# Nanobody substitutions against DgoR

The target is the D-galactonate repressor DgoR from Enterobacteriaceae.

Target sequence: MTLNKTDRIVISLGKQIVSGKYVPGSALPAEAELCEEFETSRNIIREVFRSLMAKRLIEMKRYRGAFVAPRNQWNYLDTEVLQWVLENDYDRVLSAR

Starting nanobody, numbered sequentially along the chain: EVQLLESGGGEVQPGGSLRLSCAASGFTVSDYYMSWYRQAPGKQREWVSVINGEGQTKYAESVKGRFTISRDNAKNTLYLQMSSLRAEDTAVYYCARLDPDSDPPPHLSWGQGTLVTVKP

Modelled complex:
Amino acid sequence: MTLNKTDRIVISLGKQIVSGKYVPGSALPAEAELCEEFETSRNIIREVFRSLMAKRLIEMKRYRGAFVAPRNQWNYLDTEVLQWVLENDYDRVLSAR
Amino acid sequence: EVQLLESGGGEVQPGGSLRLSCAASGFTVSDYYMSWYRQAPGKQREWVSVINGEGQTKYAESVKGRFTISRDNAKNTLYLQMSSLRAEDTAVYYCARLDPDSDPPPHLSWGQGTLVTVKP
Repeated sequence: MTLNKTDRIVISLGKQIVSGKYVPGSALPAEAELCEEFETSRNIIREVFRSLMAKRLIEMKRYRGAFVAPRNQWNYLDTEVLQWVLENDYDRVLSAR
Repeated sequence: EVQLLESGGGEVQPGGSLRLSCAASGFTVSDYYMSWYRQAPGKQREWVSVINGEGQTKYAESVKGRFTISRDNAKNTLYLQMSSLRAEDTAVYYCARLDPDSDPPPHLSWGQGTLVTVKP
């Protein structure tokens, strides 16, 4: 099944959050910056944010934008989150050797 | 020191049942997300099931209805009850603890694995 643009961006940002490129408590890039990076609309980025919020990976702060949630709040019952954690752990073990 | 020791693997006929155990030390299983993963020969390790500290569970679609994750807090032990086993369930099964605060986070602590072989 072909992934739509929203799904591709969710996967990209989700993996970056899980791997620690964006650490808990830090802000994600602004919507405009994400629109440029992913060559997409603000409506798509807002859908991406809703999906990341449903996974409890980010929190929206009024007037401040999207922030990475504390790791103990992440939804580890979400199958994508668990898969990304596994993939990140596997890559880290290979790098450690 | 965190240690996870799986046991209970073996050979079983299709349609059979096994119960895997994971004895944990160095931490309390009910304080963490605990998971089972498996790795078939020549394939990537894949998630099977998870249980959190509140007892909520989730299963991979391929095992839903056939496998049950549980724990015994008094024995500090995680279980995977497997039933209606199929050839595609043949794999090394790993117990894992998710540690969101490890370095680098998030980190899975793994056991050594126990082999399950489903033979015709």

Every structure and outcome here reflects a computer prediction of the interface, not a laboratory measurement.

## Trial 1

What does p.Lys58Tyr in CDR2 do to the starting design, our first reference?

Result: Predicted affinity falls. Lys58 rests against target Leu77, probably through its flexible hydrocarbon stem. The tyrosine variant has no reliable pose, so a poor fit of the rigid ring is only a possibility.

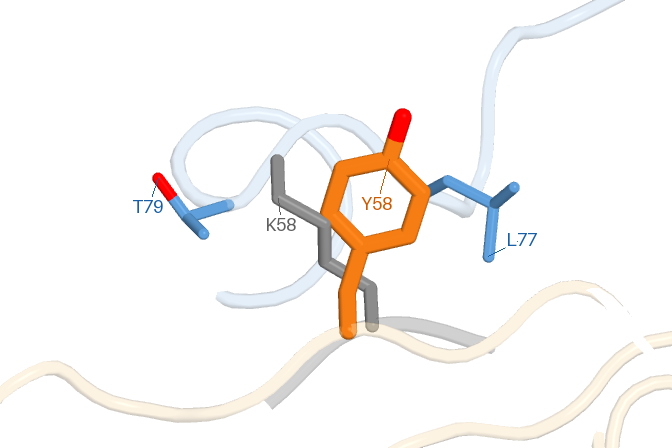
Substitution p.Lys58Tyr, with the old side chain gray, the new one orange, and target Leu77 and Thr79 blue. These views use one predicted model apiece and draw its polar contacts as dashes; the text counts only contacts that most of the models share.

## Trial 2

How does p.Pro106Phe in CDR3 fare?

Result: It underperforms in silico. Pro106 nestles among target Val18, Trp74 and Val85, whereas the variant cannot be placed with confidence. Phenylalanine is nonpolar too, but may be too bulky, and it gives up proline's backbone constraint.

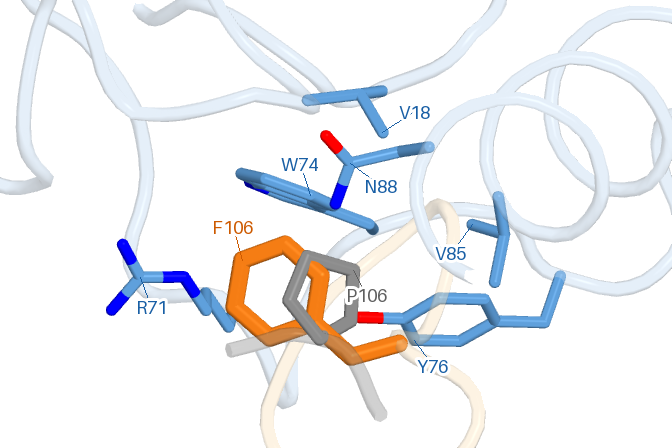
Substitution p.Pro106Phe laid onto the earlier pose, near target Val18, Trp74 and Val85.

## Trial 3

What follows from p.Tyr33Val in CDR1 with p.Leu98Asn and p.Leu108Ile in CDR3?

Result: Computed binding goes down. In the reference, Tyr33 and Leu98 both meet target Tyr76, while Leu108 lies against target Val85, Leu86 and Asp89. Less nonpolar cover for Tyr76 could matter, but the variant's pose is uncertain and no substitution is isolated.

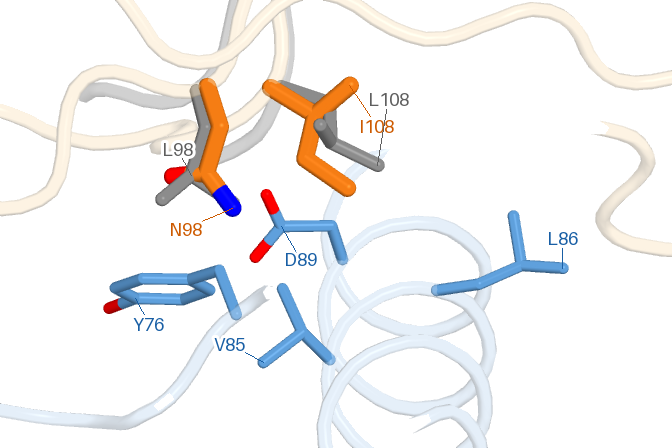
Substitutions p.Leu108Ile and p.Leu98Asn with target Tyr76, Val85, Leu86 and Asp89.

## Trial 4

What do p.Tyr33Phe, p.Pro104Val and p.Leu108Tyr do together?

Result: Predicted affinity rises, and this variant becomes the reference. Phe33 keeps contact with target Tyr76 and Leu77. Tyr108 covers the same residues as leucine, though without the backbone hydrogen bond to target Asp89.

In CDR3, the backbones of Val104 and Ser102 now hydrogen-bond to target Arg71. Pro105 trades that arginine for target Ser19, Pro106 gains target Tyr76, and Pro100 leaves target Arg71 and Asn72. Removing a proline may let the loop resettle, but the credit cannot be divided.

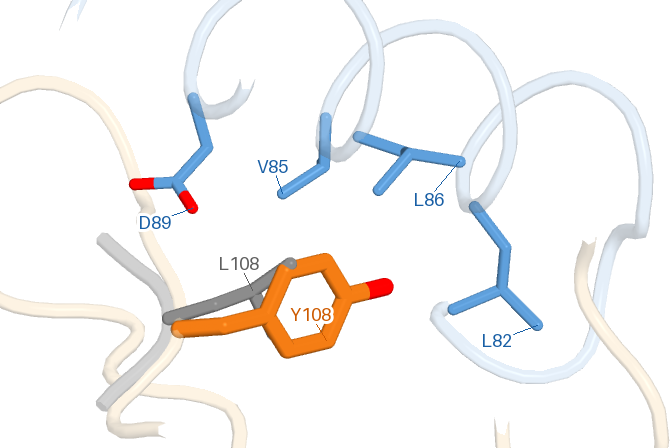
Substitution p.Leu108Tyr with target Leu82, Val85, Leu86 and Asp89.

## Trial 5

How does p.Pro106Val compare with this reference?

Result: It is computed to be unfavorable. Valine keeps proline's contacts with target Trp74, Tyr76 and Val85 and adds Arg71, so the contacts do not explain the drop. As in trial 2, the loop may depend on proline's ring for its shape.

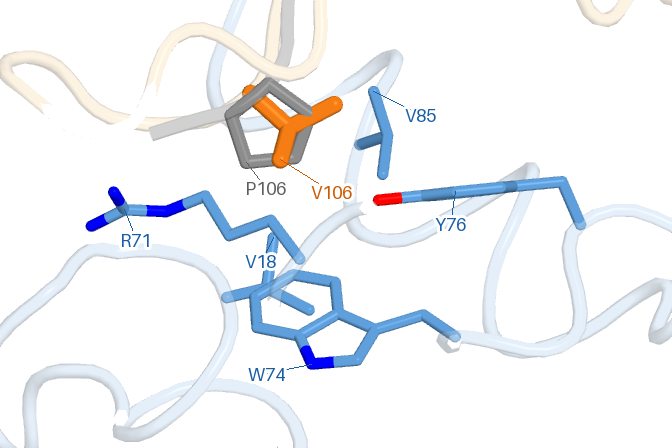
Substitution p.Pro106Val with target Arg71, Trp74, Tyr76 and Val85.

## Trial 6

Does p.Leu98Val in CDR3 help or hurt?

Result: It is expected to hurt. Both side chains touch target Tyr76. Elsewhere, Pro100 reaches target Asn72 and Tyr108 bonds to the backbone of target Leu82, but framework Trp110 loses its hydrogen bond to target Asp89. The shorter, beta-branched residue may disturb the base of the loop.

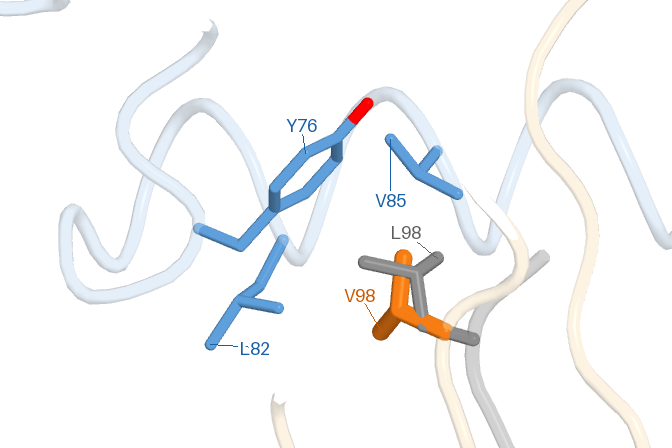
Substitution p.Leu98Val with target Tyr76, Leu82 and Val85.

## Trial 7

What is the effect of p.Pro100Val in CDR3?

Result: Computed binding goes up sharply, giving a new reference. Pro100 touches only target Tyr76, while Val100 also meets target Arg71 and Asn72. This substitution stands alone and earns the credit. A freer backbone and branched side chain plausibly fit this surface more closely.

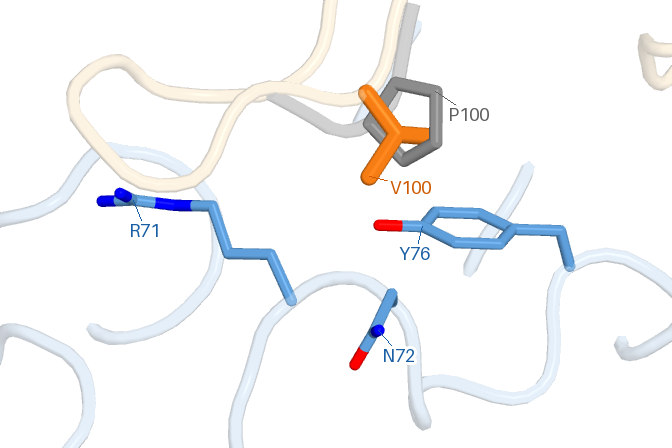
Substitution p.Pro100Val with target Arg71, Asn72 and Tyr76.

## Trial 8

How do p.Phe33Leu and p.Pro106Glu fare as a pair?

Result: Predicted affinity falls steeply. No dependable pose emerges. Leucine removes an aromatic ring beside target Tyr76 and Leu77, and glutamate brings a charge where proline meets target Trp74, Tyr76 and Val85. Burying that charge is probably costly, though either change may contribute.

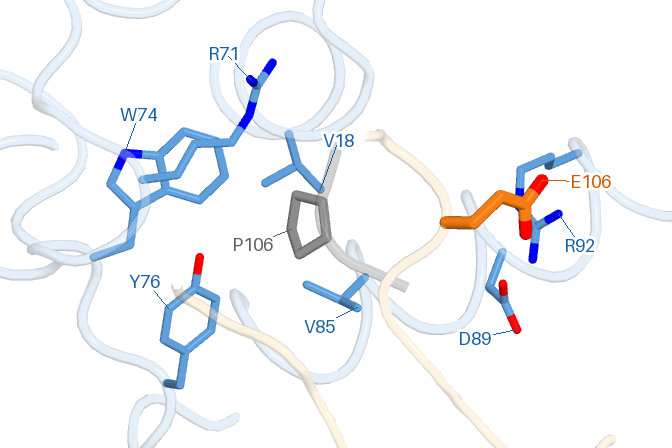
Substitution p.Pro106Glu laid onto the earlier pose, near target Trp74, Tyr76 and Val85.

## Trial 9

What happens with p.Val104Ser and p.Pro105Leu in CDR3?

Result: The pair underperforms in silico. Ser104 only grazes target Arg71, to which Val104 makes a backbone hydrogen bond. Leu105 keeps proline's contact with target Ser19, but Trp110 loses its bond to target Asp89. A looser loop could account for both losses.

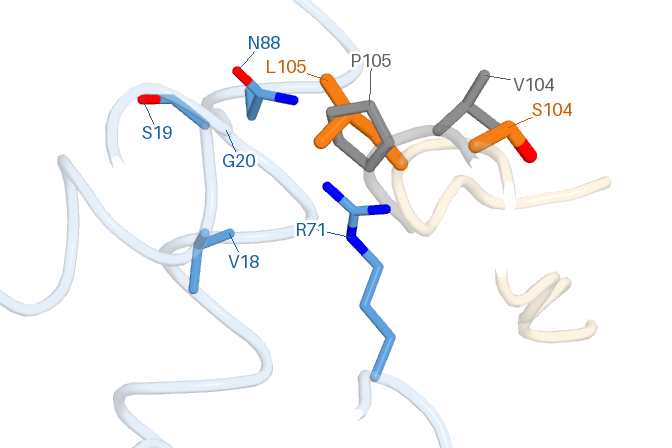
Substitutions p.Pro105Leu and p.Val104Ser with target Ser19 and Arg71.

## Trial 10

What comes of combining p.Phe33Ala, p.Leu98Ile and p.Asp103Gly?

Result: The combination is computed to be unfavorable. The pose shifts, and binder positions 33 and 98 both leave target Tyr76, with Ile98 meeting target Leu86 instead. Gly103 gains a backbone-to-backbone hydrogen bond with target Trp74, but Val100 loses target Arg71 and Asn72, and Tyr37 loses target Leu86. The lost packing seems to outweigh the gains.

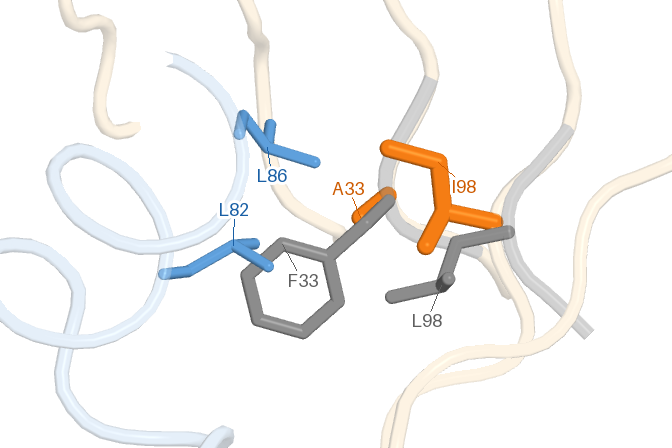
Substitutions p.Leu98Ile and p.Phe33Ala near target Leu82 and Leu86, with the old binder laid onto the new pose.

## Trial 11

What does p.Tyr108Lys do late in CDR3?

Result: Computed binding drops far below the reference. Tyr108 leans on target Val85, whereas lysine finds no stable partner. The binder shifts, Val100 parts from target Arg71 and Asn72, and Ser102 loses its bond to that arginine. An uncharged side chain here may help seat the whole loop.

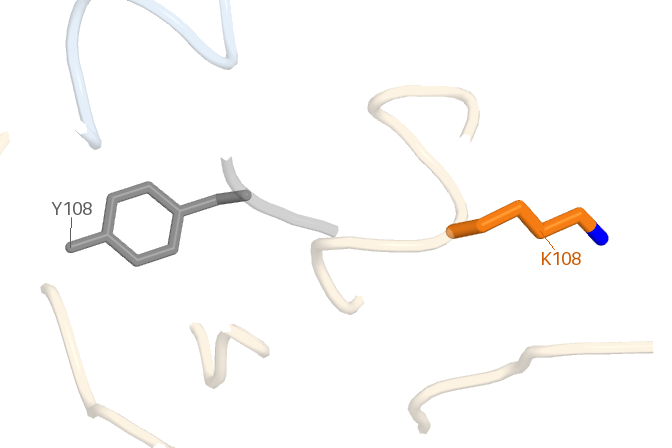
Substitution p.Tyr108Lys with the old binder laid onto the new pose and no target residue near enough to draw.

## Trial 12

How does p.Tyr108Arg fare at the same position?

Result: It is expected to hurt badly. Arginine merely brushes target Leu82, Val85 and Asp89, giving up tyrosine's packing. Despite the nearby acid, this patch appears to prefer nonpolar surface to positive charge.

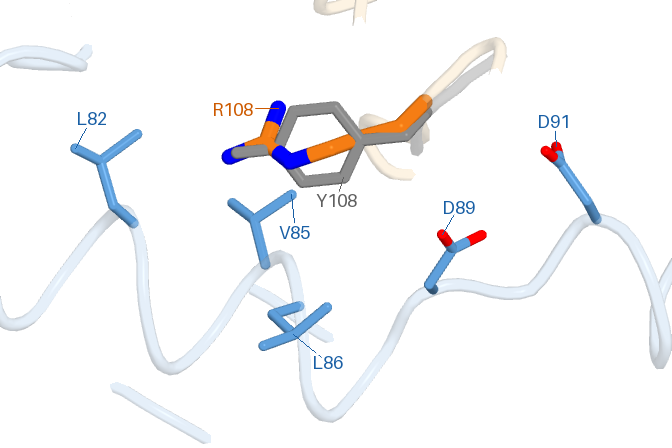
Substitution p.Tyr108Arg with target Leu82, Val85 and Asp89.

## Trial 13

What is the joint effect of p.Phe33Met, p.Ser102Tyr and p.His107Gln?

Result: Predicted affinity falls a long way. In the reference, Phe33 meets target Tyr76 and Leu77, the Ser102 backbone bonds to target Arg71, and His107 touches target Arg92. Tyrosine might crowd the loop, but without a trustworthy pose the cause stays open.

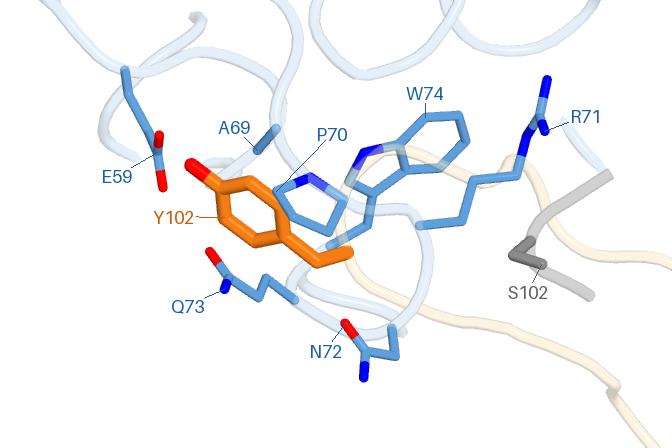
Substitution p.Ser102Tyr laid onto the earlier pose, near target Arg71, Asn72 and Trp74.

## Trial 14

What follows from p.Lys58Met in CDR2 with p.Asp101Gln in CDR3?

Result: The variant greatly underperforms in silico. It adopts a different pose, with position 58 moving from target Leu77 to Thr79 and Leu82. Gln101 lacks even aspartate's glancing contact with target Arg71. Either lost charge might help orient the binder.

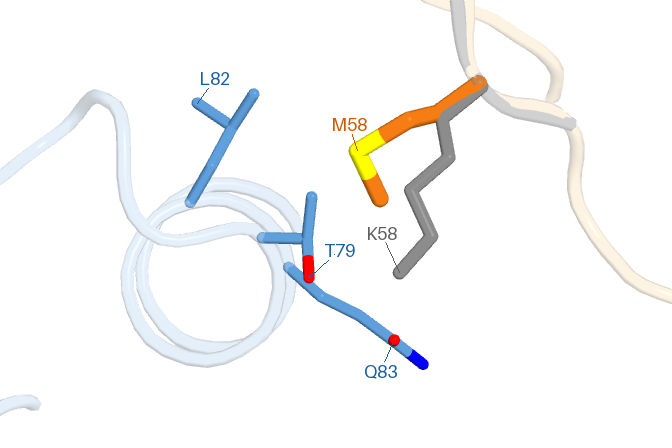
Substitution p.Lys58Met near target Thr79, Leu82 and Gln83, with the old binder laid onto the new pose.

## Trial 15

Does p.His107Leu in CDR3 help or hurt?

Result: Computed binding goes down. Leucine keeps histidine's contact with target Arg92 and adds target Asp89, to which the Tyr108 backbone also gains a hydrogen bond. These contacts leave the decline unexplained, though charged neighbors may favor a polar side chain.

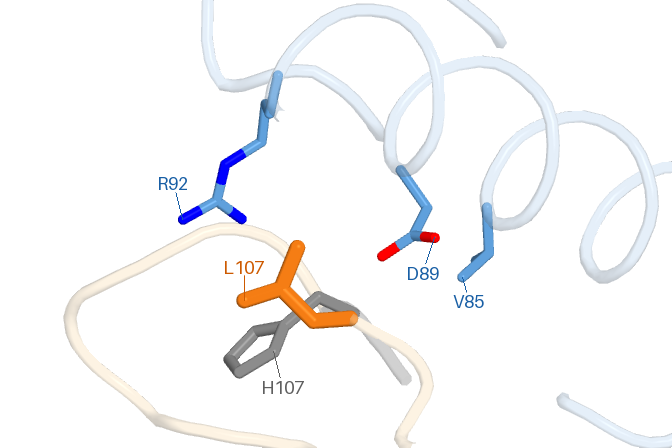
Substitution p.His107Leu with target Val85, Asp89 and Arg92.

## Trial 16

What happens with p.Phe33Asn and p.Val104Ser?

Result: The pair outperforms in silico and becomes the reference. Asn33 replaces ring packing against target Tyr76 and Leu77 with a hydrogen bond to that tyrosine's backbone, a task suited to a short amide. Ser104 retains the backbone bond to target Arg71, and Tyr108 gains one to target Asp89. The new bonds may explain the gain, but neither substitution is tested alone.

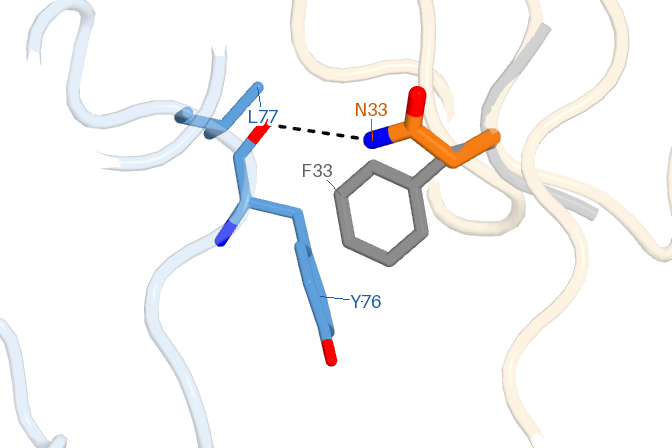
Substitution p.Phe33Asn with target Tyr76 and Leu77.

## Trial 17

What do p.Ser104Thr and p.Pro105Leu do together?

Result: Predicted affinity falls. Leu105 still meets target Ser19 and Pro106 gains target Arg71, but binder positions 102 and 104 lose their backbone bonds to that arginine. The echo of trial 9 suggests that Pro105 shapes the loop, although it never changes alone.

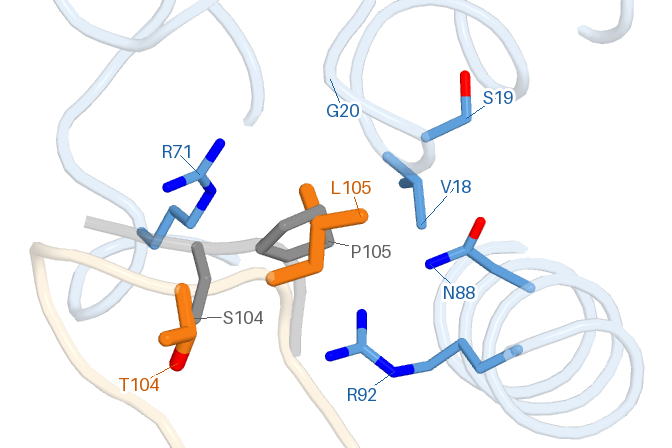
Substitutions p.Pro105Leu and p.Ser104Thr with target Ser19 and Arg71.

## What the predictions favor

The best design comes from trial 16 and far outperforms the start in silico. It differs by p.Tyr33Asn, p.Pro100Val, p.Pro104Ser and p.Leu108Tyr.

Final sequence: EVQLLESGGGEVQPGGSLRLSCAASGFTVSDYNMSWYRQAPGKQREWVSVINGEGQTKYAESVKGRFTISRDNAKNTLYLQMSSLRAEDTAVYYCARLDVDSDSPPHYSWGQGTLVTVKP

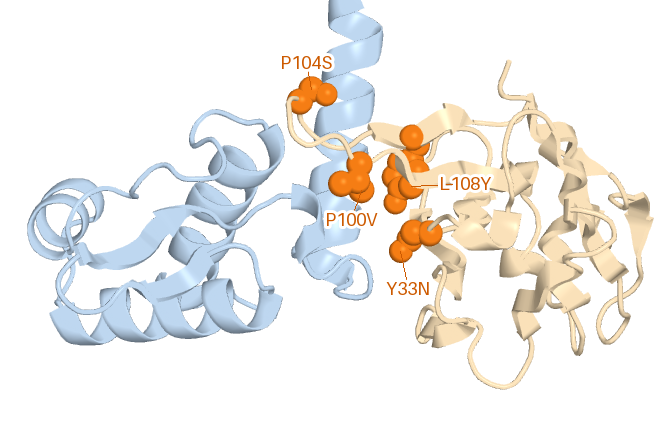
The whole final complex, with the target pale blue, the binder pale orange and side chains that differ from the start as orange spheres.

The predictions favor a CDR3 fitted around target Arg71 and Tyr76. Valine at binder position 100 is the clearest gain, alongside leucine at 98, proline at 106 and probably proline at 105. Small residues at 102 and 104 offer their backbones to the arginine. In CDR1, Asn33 bonds to the target backbone and is favored in company with Ser104.

The target's nonpolar stretch of Leu77, Leu82, Val85 and Leu86 is covered by binder Val50, Gln56 and Lys58 and by the rings of Tyr37, Trp47, Tyr108 and Trp110. Beside target Asp89 and Arg92, polar histidine is preferred to leucine at binder position 107.

For the binder, the predictions argue against positive charge at 108, replacing Pro106 and shortening Leu98, and they give no support to changing Lys58. Added contacts alone do not assure higher predicted affinity.